# Pairing a minibinder with the edge of an FHA protein

An exposed beta strand poses an awkward chemical problem. Its backbone offers hydrogen bonds, but water already satisfies them, so a binder has to repay the cost of pushing that water aside. At this site the strand also carries charges of both signs, and the neighboring loops mix greasy side chains with polar ones.

The target is a pSer/pThr/pTyr-binding forkhead associated (FHA) protein from Mycobacteriales, and the binder is a 79-residue miniprotein. Nothing here comes from a measurement: structures and outcomes alike are predicted.

Target sequence: MANITADRELFDRMRAREGPDAERVEFPSFYPERRIPLDGNDFLIGKHSASQGLLPEIDLGTAPVDIGVSRSHARLHIDGDTVTVTDLGSTNGTSLNGSDDVIEPETAIPLRSGDRIHVGGWTTITVTRESA

Starting binder: SVKLTEYIFRLPVGGRVYEFTLYVRQTAEEVEYVLKADPAFGLSESERRELEEFRRKVEDWTANRIRPIRAEIARRRAQ

Co-folded model of the target and the binder:
Amino acid sequence: MANITADRELFDRMRAREGPDAERVEFPSFYPERRIPLDGNDFLIGKHSASQGLLPEIDLGTAPVDIGVSRSHARLHIDGDTVTVTDLGSTNGTSLNGSDDVIEPETAIPLRSGDRIHVGGWTTITVTRESA
Amino acid sequence: SVKLTEYIFRLPVGGRVYEFTLYVRQTAEEVEYVLKADPAFGLSESERRELEEFRRKVEDWTANRIRPIRAEIARRRAQ
């Protein structure tokens, strides 16, 4: 299961840390929590693009848009009970569990249940193993 | 293949948190949705107006979310 939220703590950290881009990112006033079952093997995290043929399984390009998220930002890969996240060379990077440091691009990082993936200016994706 | 998504909207009003849950079921051929709201009890007139305004926002958000999905389905069916 993936839970997608607008993360105020992330937003505040990004604003405190970011120079010119911090002024361009606004925290959304109306962003519902989204729950998506992870019932496949590969989930692209990004924004849809008809011109590039991108249809992400986790689409952050519908309103409200997080402008800090790249079209091909990151990928979740699920193989049995193993889950990894890979940053795909995103402009603003991918960080985990409140870290100020971004993960190494193009490197699969294993996740545990409850791990949080931070992308863009305010988007947090929490990956959990849900009981039936 | 079926895509299932839940959207949860929360409004603090009247000393409690009021939830609307939007359930969306999408296939290659159609999209269906159901919007469920917590029952409203013991709210003042101003609190009820606040909740109704929020409900309209949720409904508007839902329409704007569903419209592009339906357009994409229609486009694929037209080739």
């Amino acid at each position: 299961m993936a839970n997608i939220t607008a993360d105020r703590e992330l937003f505040d950290r990004m604003r405190a840390r970011e120079g010119p881009d911090a002024e361009r990112v606004e925290f959304p006033s109306f962003y519902p929590e989204r729950r998506i079952p992870l019932d496949g093997n590969d989930f692209l995290i990004g924004k849809h693009s008809a011109s590039q043929g991108l249809l992400p399984e986790i689409d952050l390009g519908t309103a409200p848009v997080d402008i800090g998220v790249s079209r091909s930002h990151a990928r979740l890969h699920i193989d049995g009970d193993t889950v990894t996240v890979t940053d795909l060379g995103s402009t603003n990077g991918t960080s985990l569990n409140g870290s100020d440091d971004v993960i190494e691009p193009e490197t699969a990082i294993p996740l545990r249940s409850g791990d949080r993936i931070h992308v863009g200016g305010w988007t947090t994706i929490t990956v959990t193993r849900e009981s039936a | 293949s079926v895509k299932l998504t839940e959207y949860i909207f929360r409004l603090p009003v009247g000393g409690r948190v009021y939830e609307f849950t939007l359930y969306v079921r999408q296939t290659a051929e159609e999209v269906e949705y159901v919007l469920k709201a917590d029952p409203a009890f013991g709210l003042s007139e101003s609190e009820r107006r606040e909740l109704e305004e929020f409900r309209r926002k949720v409904e508007d958000w839902t329409a704007n979310r569903i419209r592009p999905i339906r357009a994409e389905i229609a486009r694929r069916r037209a080739q």

In the starting model, the binder's first strand lies along the target's, with binder E6 and I8 making backbone hydrogen bonds to target R35 and E33, respectively. The binder's helix runs past target F30, P32 and T62. Each trial makes one or more replacements in the current lead, the best design up to that point, and is judged against it.

## The helix and the target's loops

The first trial is P68E, and in this variant the predicted bond with the target is stronger than in the starting design. The binder's proline has no lasting contact, while the glutamate grazes target T62 and A63. Nearby, binder R65 loses a hydrogen bond to target T62 but also escapes the like charge of target R34. That relief may help, as may removing a proline, which lacks the backbone NH that a helix uses for hydrogen bonding. P68E is carried forward.

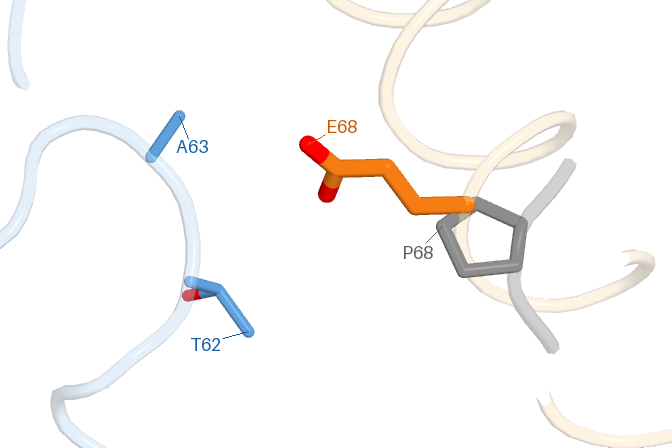
P68E beside target T62 and A63, with the old side chain in gray, the new one in orange and the target's residues in blue. Only one of the repeated predictions is pictured each time, with dashes for its possible hydrogen bonds; the text follows the consensus of the predictions, so the two can differ.

Next comes E72F, probably a neutral change according to the prediction. The binder's glutamate only brushes target L55, whereas the phenylalanine rests against both L54 and L55. An aromatic ring on leucines is reasonable chemistry, yet the added contact brings no clear benefit, and the current lead stays as it is.

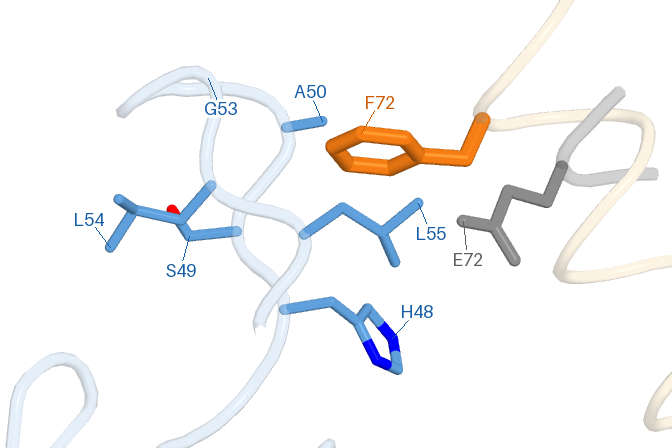
E72F with target H48, S49, A50, G53, L54 and L55.

The E68P/E72K variant is expected to bind the target less tightly than the current lead. Restoring the proline gives up the light touch on target T62 and A63, and the lysine skims target L55 much as the glutamate does. Undoing the earlier gain could account for the result, so this trial says little about the charge reversal itself.

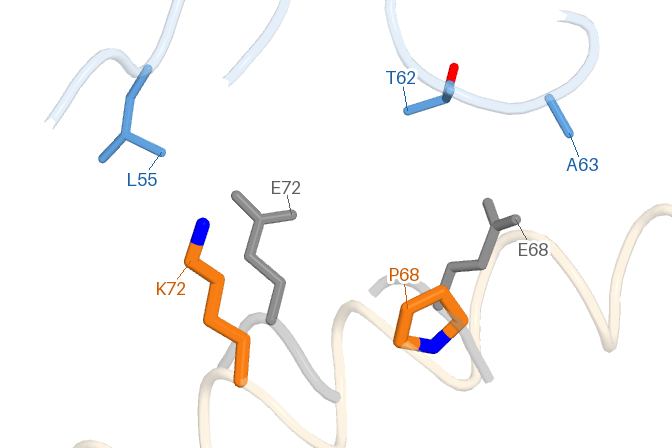
E68P and E72K with target L55, T62 and A63.

Probably, F54R leaves the modelled binder holding the target less tightly. Binder F54 lies against target F30, and the arginine finds no stable partner. The likely cost is the loss of a hydrophobic contact between rings, which a flexible, strongly hydrated side chain does not make up for.

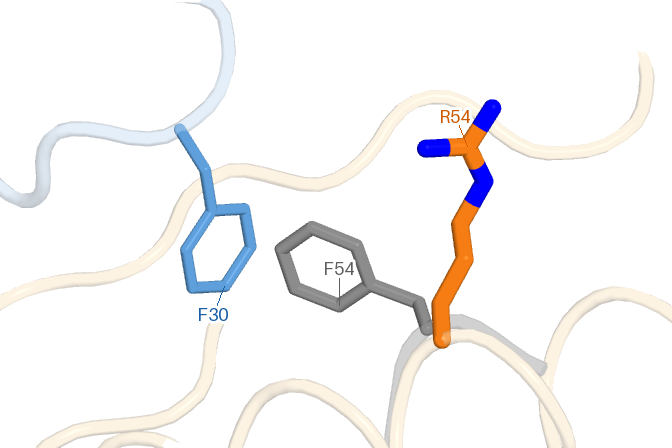
F54R beside target F30.

## The paired strand and its surroundings

It would seem that F9L/R76Y leaves predicted affinity far lower. In the current lead, binder F9 nestles against target F30 and P32, while binder R76 just reaches target L55. The variant cannot be placed on the target with confidence, so there are no new contacts to read. The more closely engaged F9 is the likelier source of trouble, although the trial does not separate the replacements.

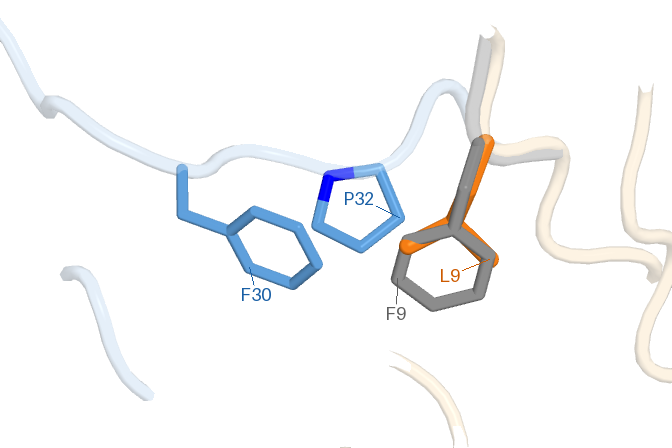
F9L beside target F30 and P32.

When you put I8W into the binder, computed affinity falls sharply. The isoleucine pairs its backbone with target E33 and lays its side chain against target E33 and R35. With tryptophan, no reliable bound arrangement emerges. Plausibly the large indole does not fit between those long side chains while the backbones stay close enough to pair.

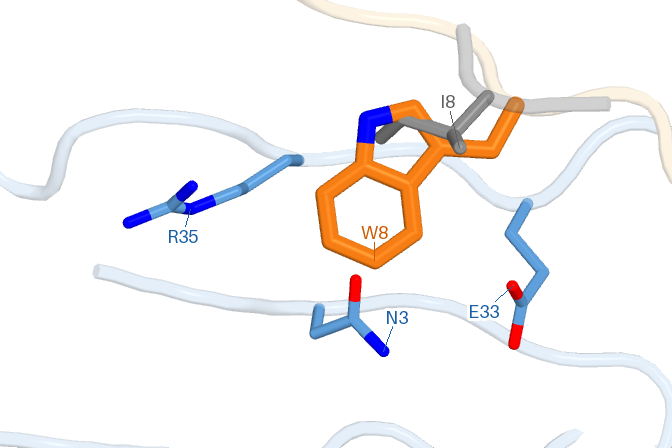
I8W with target N3, E33 and R35.

In the V2P/E72M variant, the modelled bond with the target is stronger than in the current lead. Binder position 2 sits in a loop and has no persistent target contact as either residue. Position 72 trades a faint touch on target L55 for one on target D59, and binder R65 is again close to the positive charge of target R34. These contacts do not explain the gain, and neither replacement can take the credit alone. Both join P68E in the current lead.

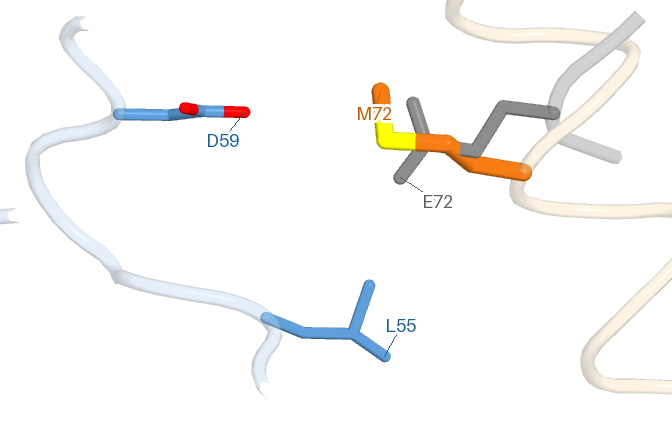
E72M with target L55 and D59.

For L4Q, the forecast is probably a neutral change. The leucine, early in the binder's first strand, leans on target P37, and the glutamine makes only glancing contact with target R35, I36 and P37. Hydrophobic packing at this end of the strand appears dispensable. With nothing gained, the current lead keeps its leucine.

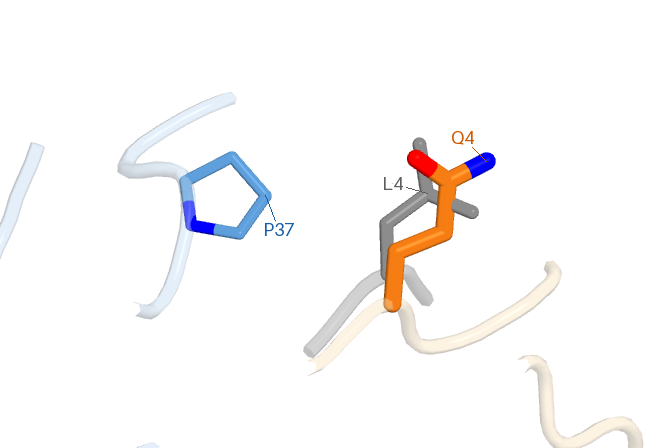
L4Q beside target P37.

## The aromatic cluster and the charges around it

The F9L/W61F variant should, by prediction, bind the target far less tightly than the current lead. Binder F9 on the strand and W61 on the helix both meet target F30 and P32, and so do their smaller replacements. The partners are unchanged, so any explanation must go beyond them; perhaps the smaller side chains cover the patch less snugly. F9L now features in two large losses, which casts suspicion on it without isolating it.

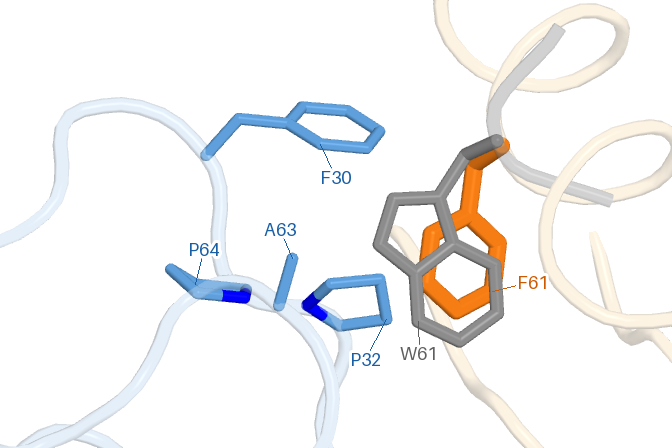
W61F with target F30, P32, A63 and P64.

E6Q/R10F/F54L probably leaves the binder with a much weaker predicted grip. Binder Q6 keeps the backbone hydrogen bond to target R35 but loses the salt bridge. Binder F10 rests on target E33, with which the arginine forms an ion pair. Binder L54 fails to hold target F30, and binder I8 stops packing against target E33. Charge pairing and hydrophobic contact erode together, so the blame cannot be assigned to one replacement.

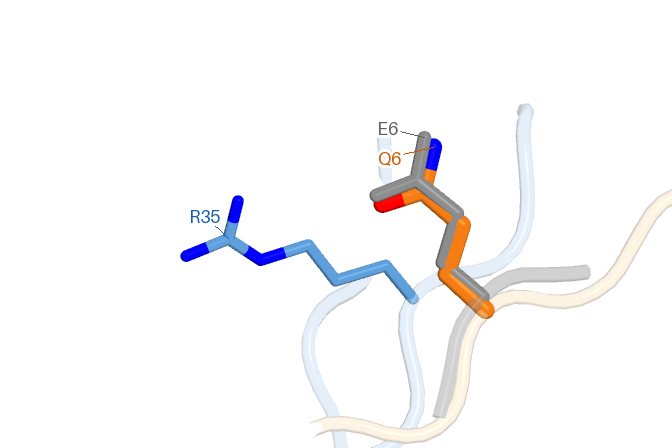
E6Q beside target R35.

It would seem that R65K leaves computed affinity where it was. On the binder's helix, the arginine touches target T62 and sits near the like charge of target R34. The lysine avoids that approach and hydrogen-bonds to target T62 and the backbone of target A63, which binder E68 now bonds as well. Such bonds may do little more than replace those made with water. The arginine stays.

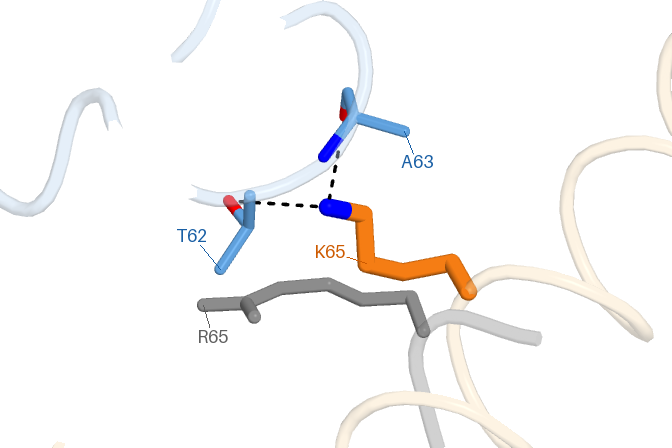
R65K with target T62 and A63.

Put F9Y into the binder, and predicted affinity drops steeply. The phenylalanine's contact with target F30 and P32 gives way to a complex too uncertain to interpret. The only chemical difference is a hydroxyl at the tip of the ring, which suggests a tight, nonpolar space with no room or partner for it. This time the effect belongs to binder position 9 alone.

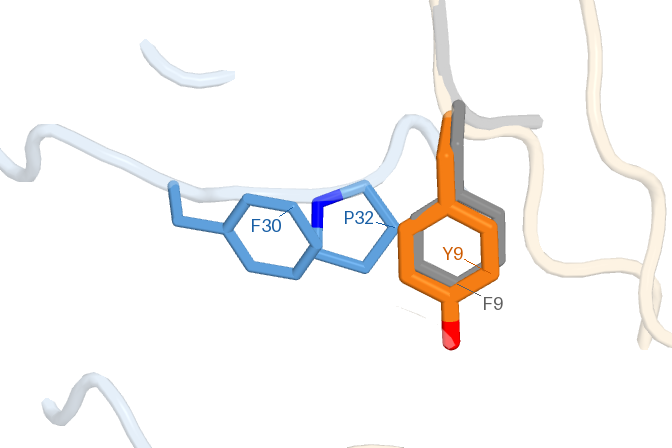
F9Y beside target F30 and P32.

In the V34A/W61Y/R76A variant, the expected bond with the target is about as strong as in the current lead. Binder position 34, on the third strand, makes no regular target contact before or after. Tyrosine at 61 keeps the tryptophan's partners, target F30 and P32, while alanine at 76 gives up the arginine's packing against target L55. Each replacement looks tolerable, unless opposing effects cancel. The variant is not adopted.

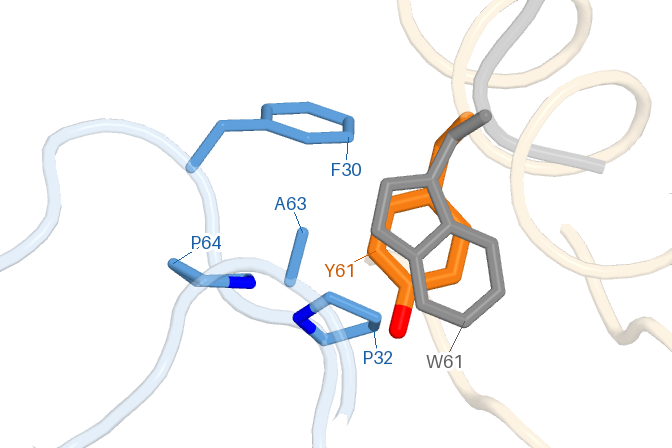
W61Y with target F30, P32, A63 and P64.

Y7T probably makes a far worse binder, as modelled. Like the tyrosine, the threonine touches target P32 and R34, but it has no broad ring to lay against a proline and an arginine. Binder T5 also loses target R34, and binder R76 loses target L55. New contacts appear, from binder W61 and E68 to target T62 and from binder R75 to target A50, yet they seem unable to make up for the missing ring.

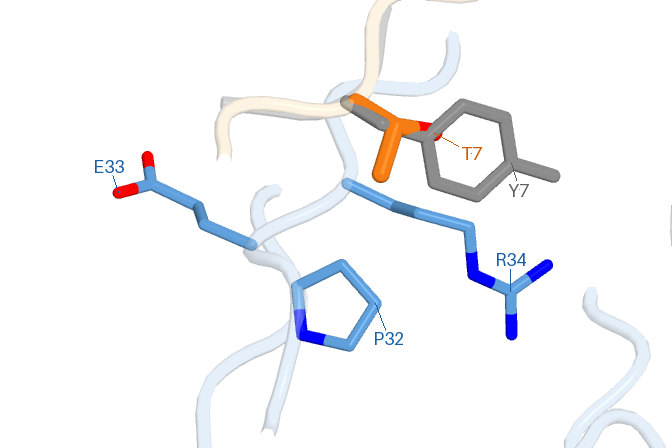
Y7T with target P32, E33 and R34.

## The end of the helix and the loop around target G53

The T5Q/W61Y/M72I variant is predicted to bind the target far more tightly than the current lead. On the binder's strand, T5 simply rests against target R34, whereas the longer Q5 hydrogen-bonds to it and reaches target I36. Binder Y61 retains target F30 and P32 and adds T62. In place of methionine's slight contact with target D59, binder I72 settles among target H48, A50, G53, L54 and L55.

The whole binder shifts as well. Its V58 meets target F30 and its R65 forms a salt bridge with target D59, while its R76 leaves target L55. The gain may come from this better seating of strand and helix together, and no single replacement can claim it. All three are carried forward.

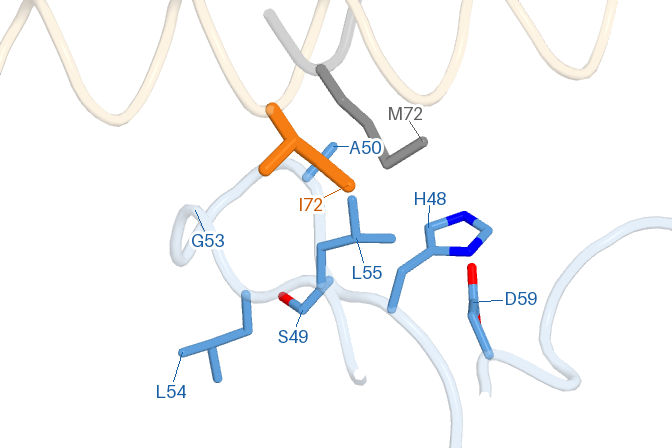
M72I with target H48, S49, A50, G53, L54, L55 and D59.

Probably, R76K leaves the modelled binder holding on just as tightly. In the shifted complex, binder R76 lies against target G53 and hydrogen-bonds to its backbone. Lysine keeps the packing without the bond, which suggests that this bond near the helix's end contributes little. The current lead is unchanged.

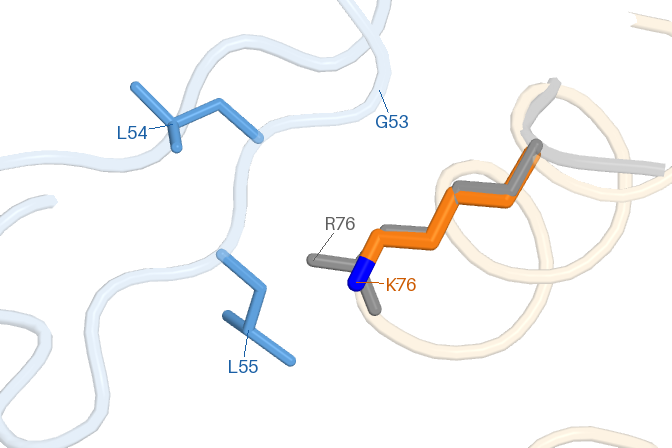
R76K with target G53, L54 and L55.

I72V, it would seem, leaves predicted affinity about where it was. One carbon smaller than isoleucine, the valine still touches target G53, L54 and L55 but no longer reaches H48 or A50. That extra reach appears optional, although trimming it brings no advantage, and the isoleucine remains.

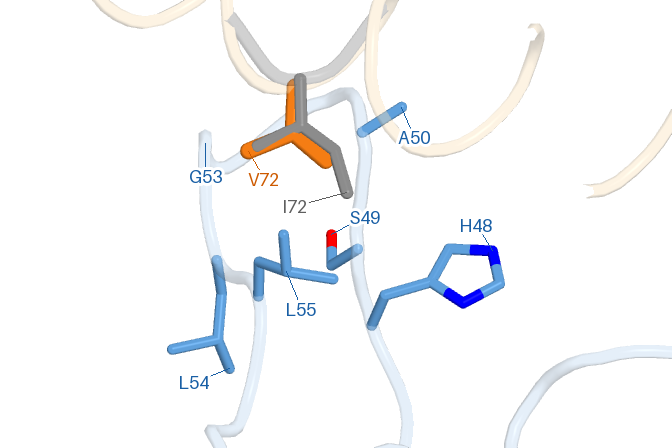
I72V with target H48, S49, A50, G53, L54 and L55.

## The interface as a whole

The best design overall is V2P/T5Q/W61Y/P68E/E72I relative to the start. It is predicted to bind far better than the starting binder, and its interface is modelled with confidence.

Final binder: SPKLQEYIFRLPVGGRVYEFTLYVRQTAEEVEYVLKADPAFGLSESERRELEEFRRKVEDYTANRIREIRAIIARRRAQ

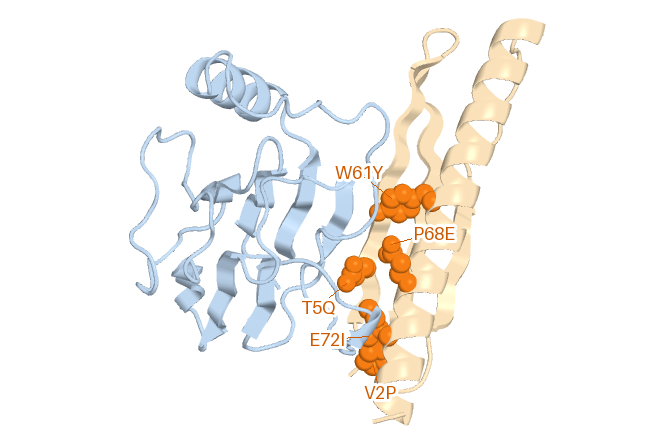
The final complex, with the target in pale blue, the binder in pale orange and the side chains that differ from the start as orange spheres.

The predictions favor a binder strand that pairs with target E33 and R35 and presents a particular run of side chains: a broad ring at Y7, a compact branched residue at I8 and an unsubstituted ring at F9. They also favor hydrophobic cover for target F30 and P32, completed by binder F54 and a tyrosine or tryptophan at 61. The case for binder E6 and R10 is less direct, since they change only together with F54, and only R10 retains its salt bridge in the final model.

Along the binder's helix, the predictions prefer glutamate to proline at 68. The best combination has glutamine at 5, tyrosine at 61 and a branched hydrophobic residue at 72, where isoleucine and valine fare alike. Binder position 4 accepts glutamine, and positions 65 and 76 take either arginine or lysine. The binder changes to avoid, on these predictions, are shrinking Y7, putting a bulky ring at 8, adding a hydroxyl to F9 and trading F54 for a charged side chain.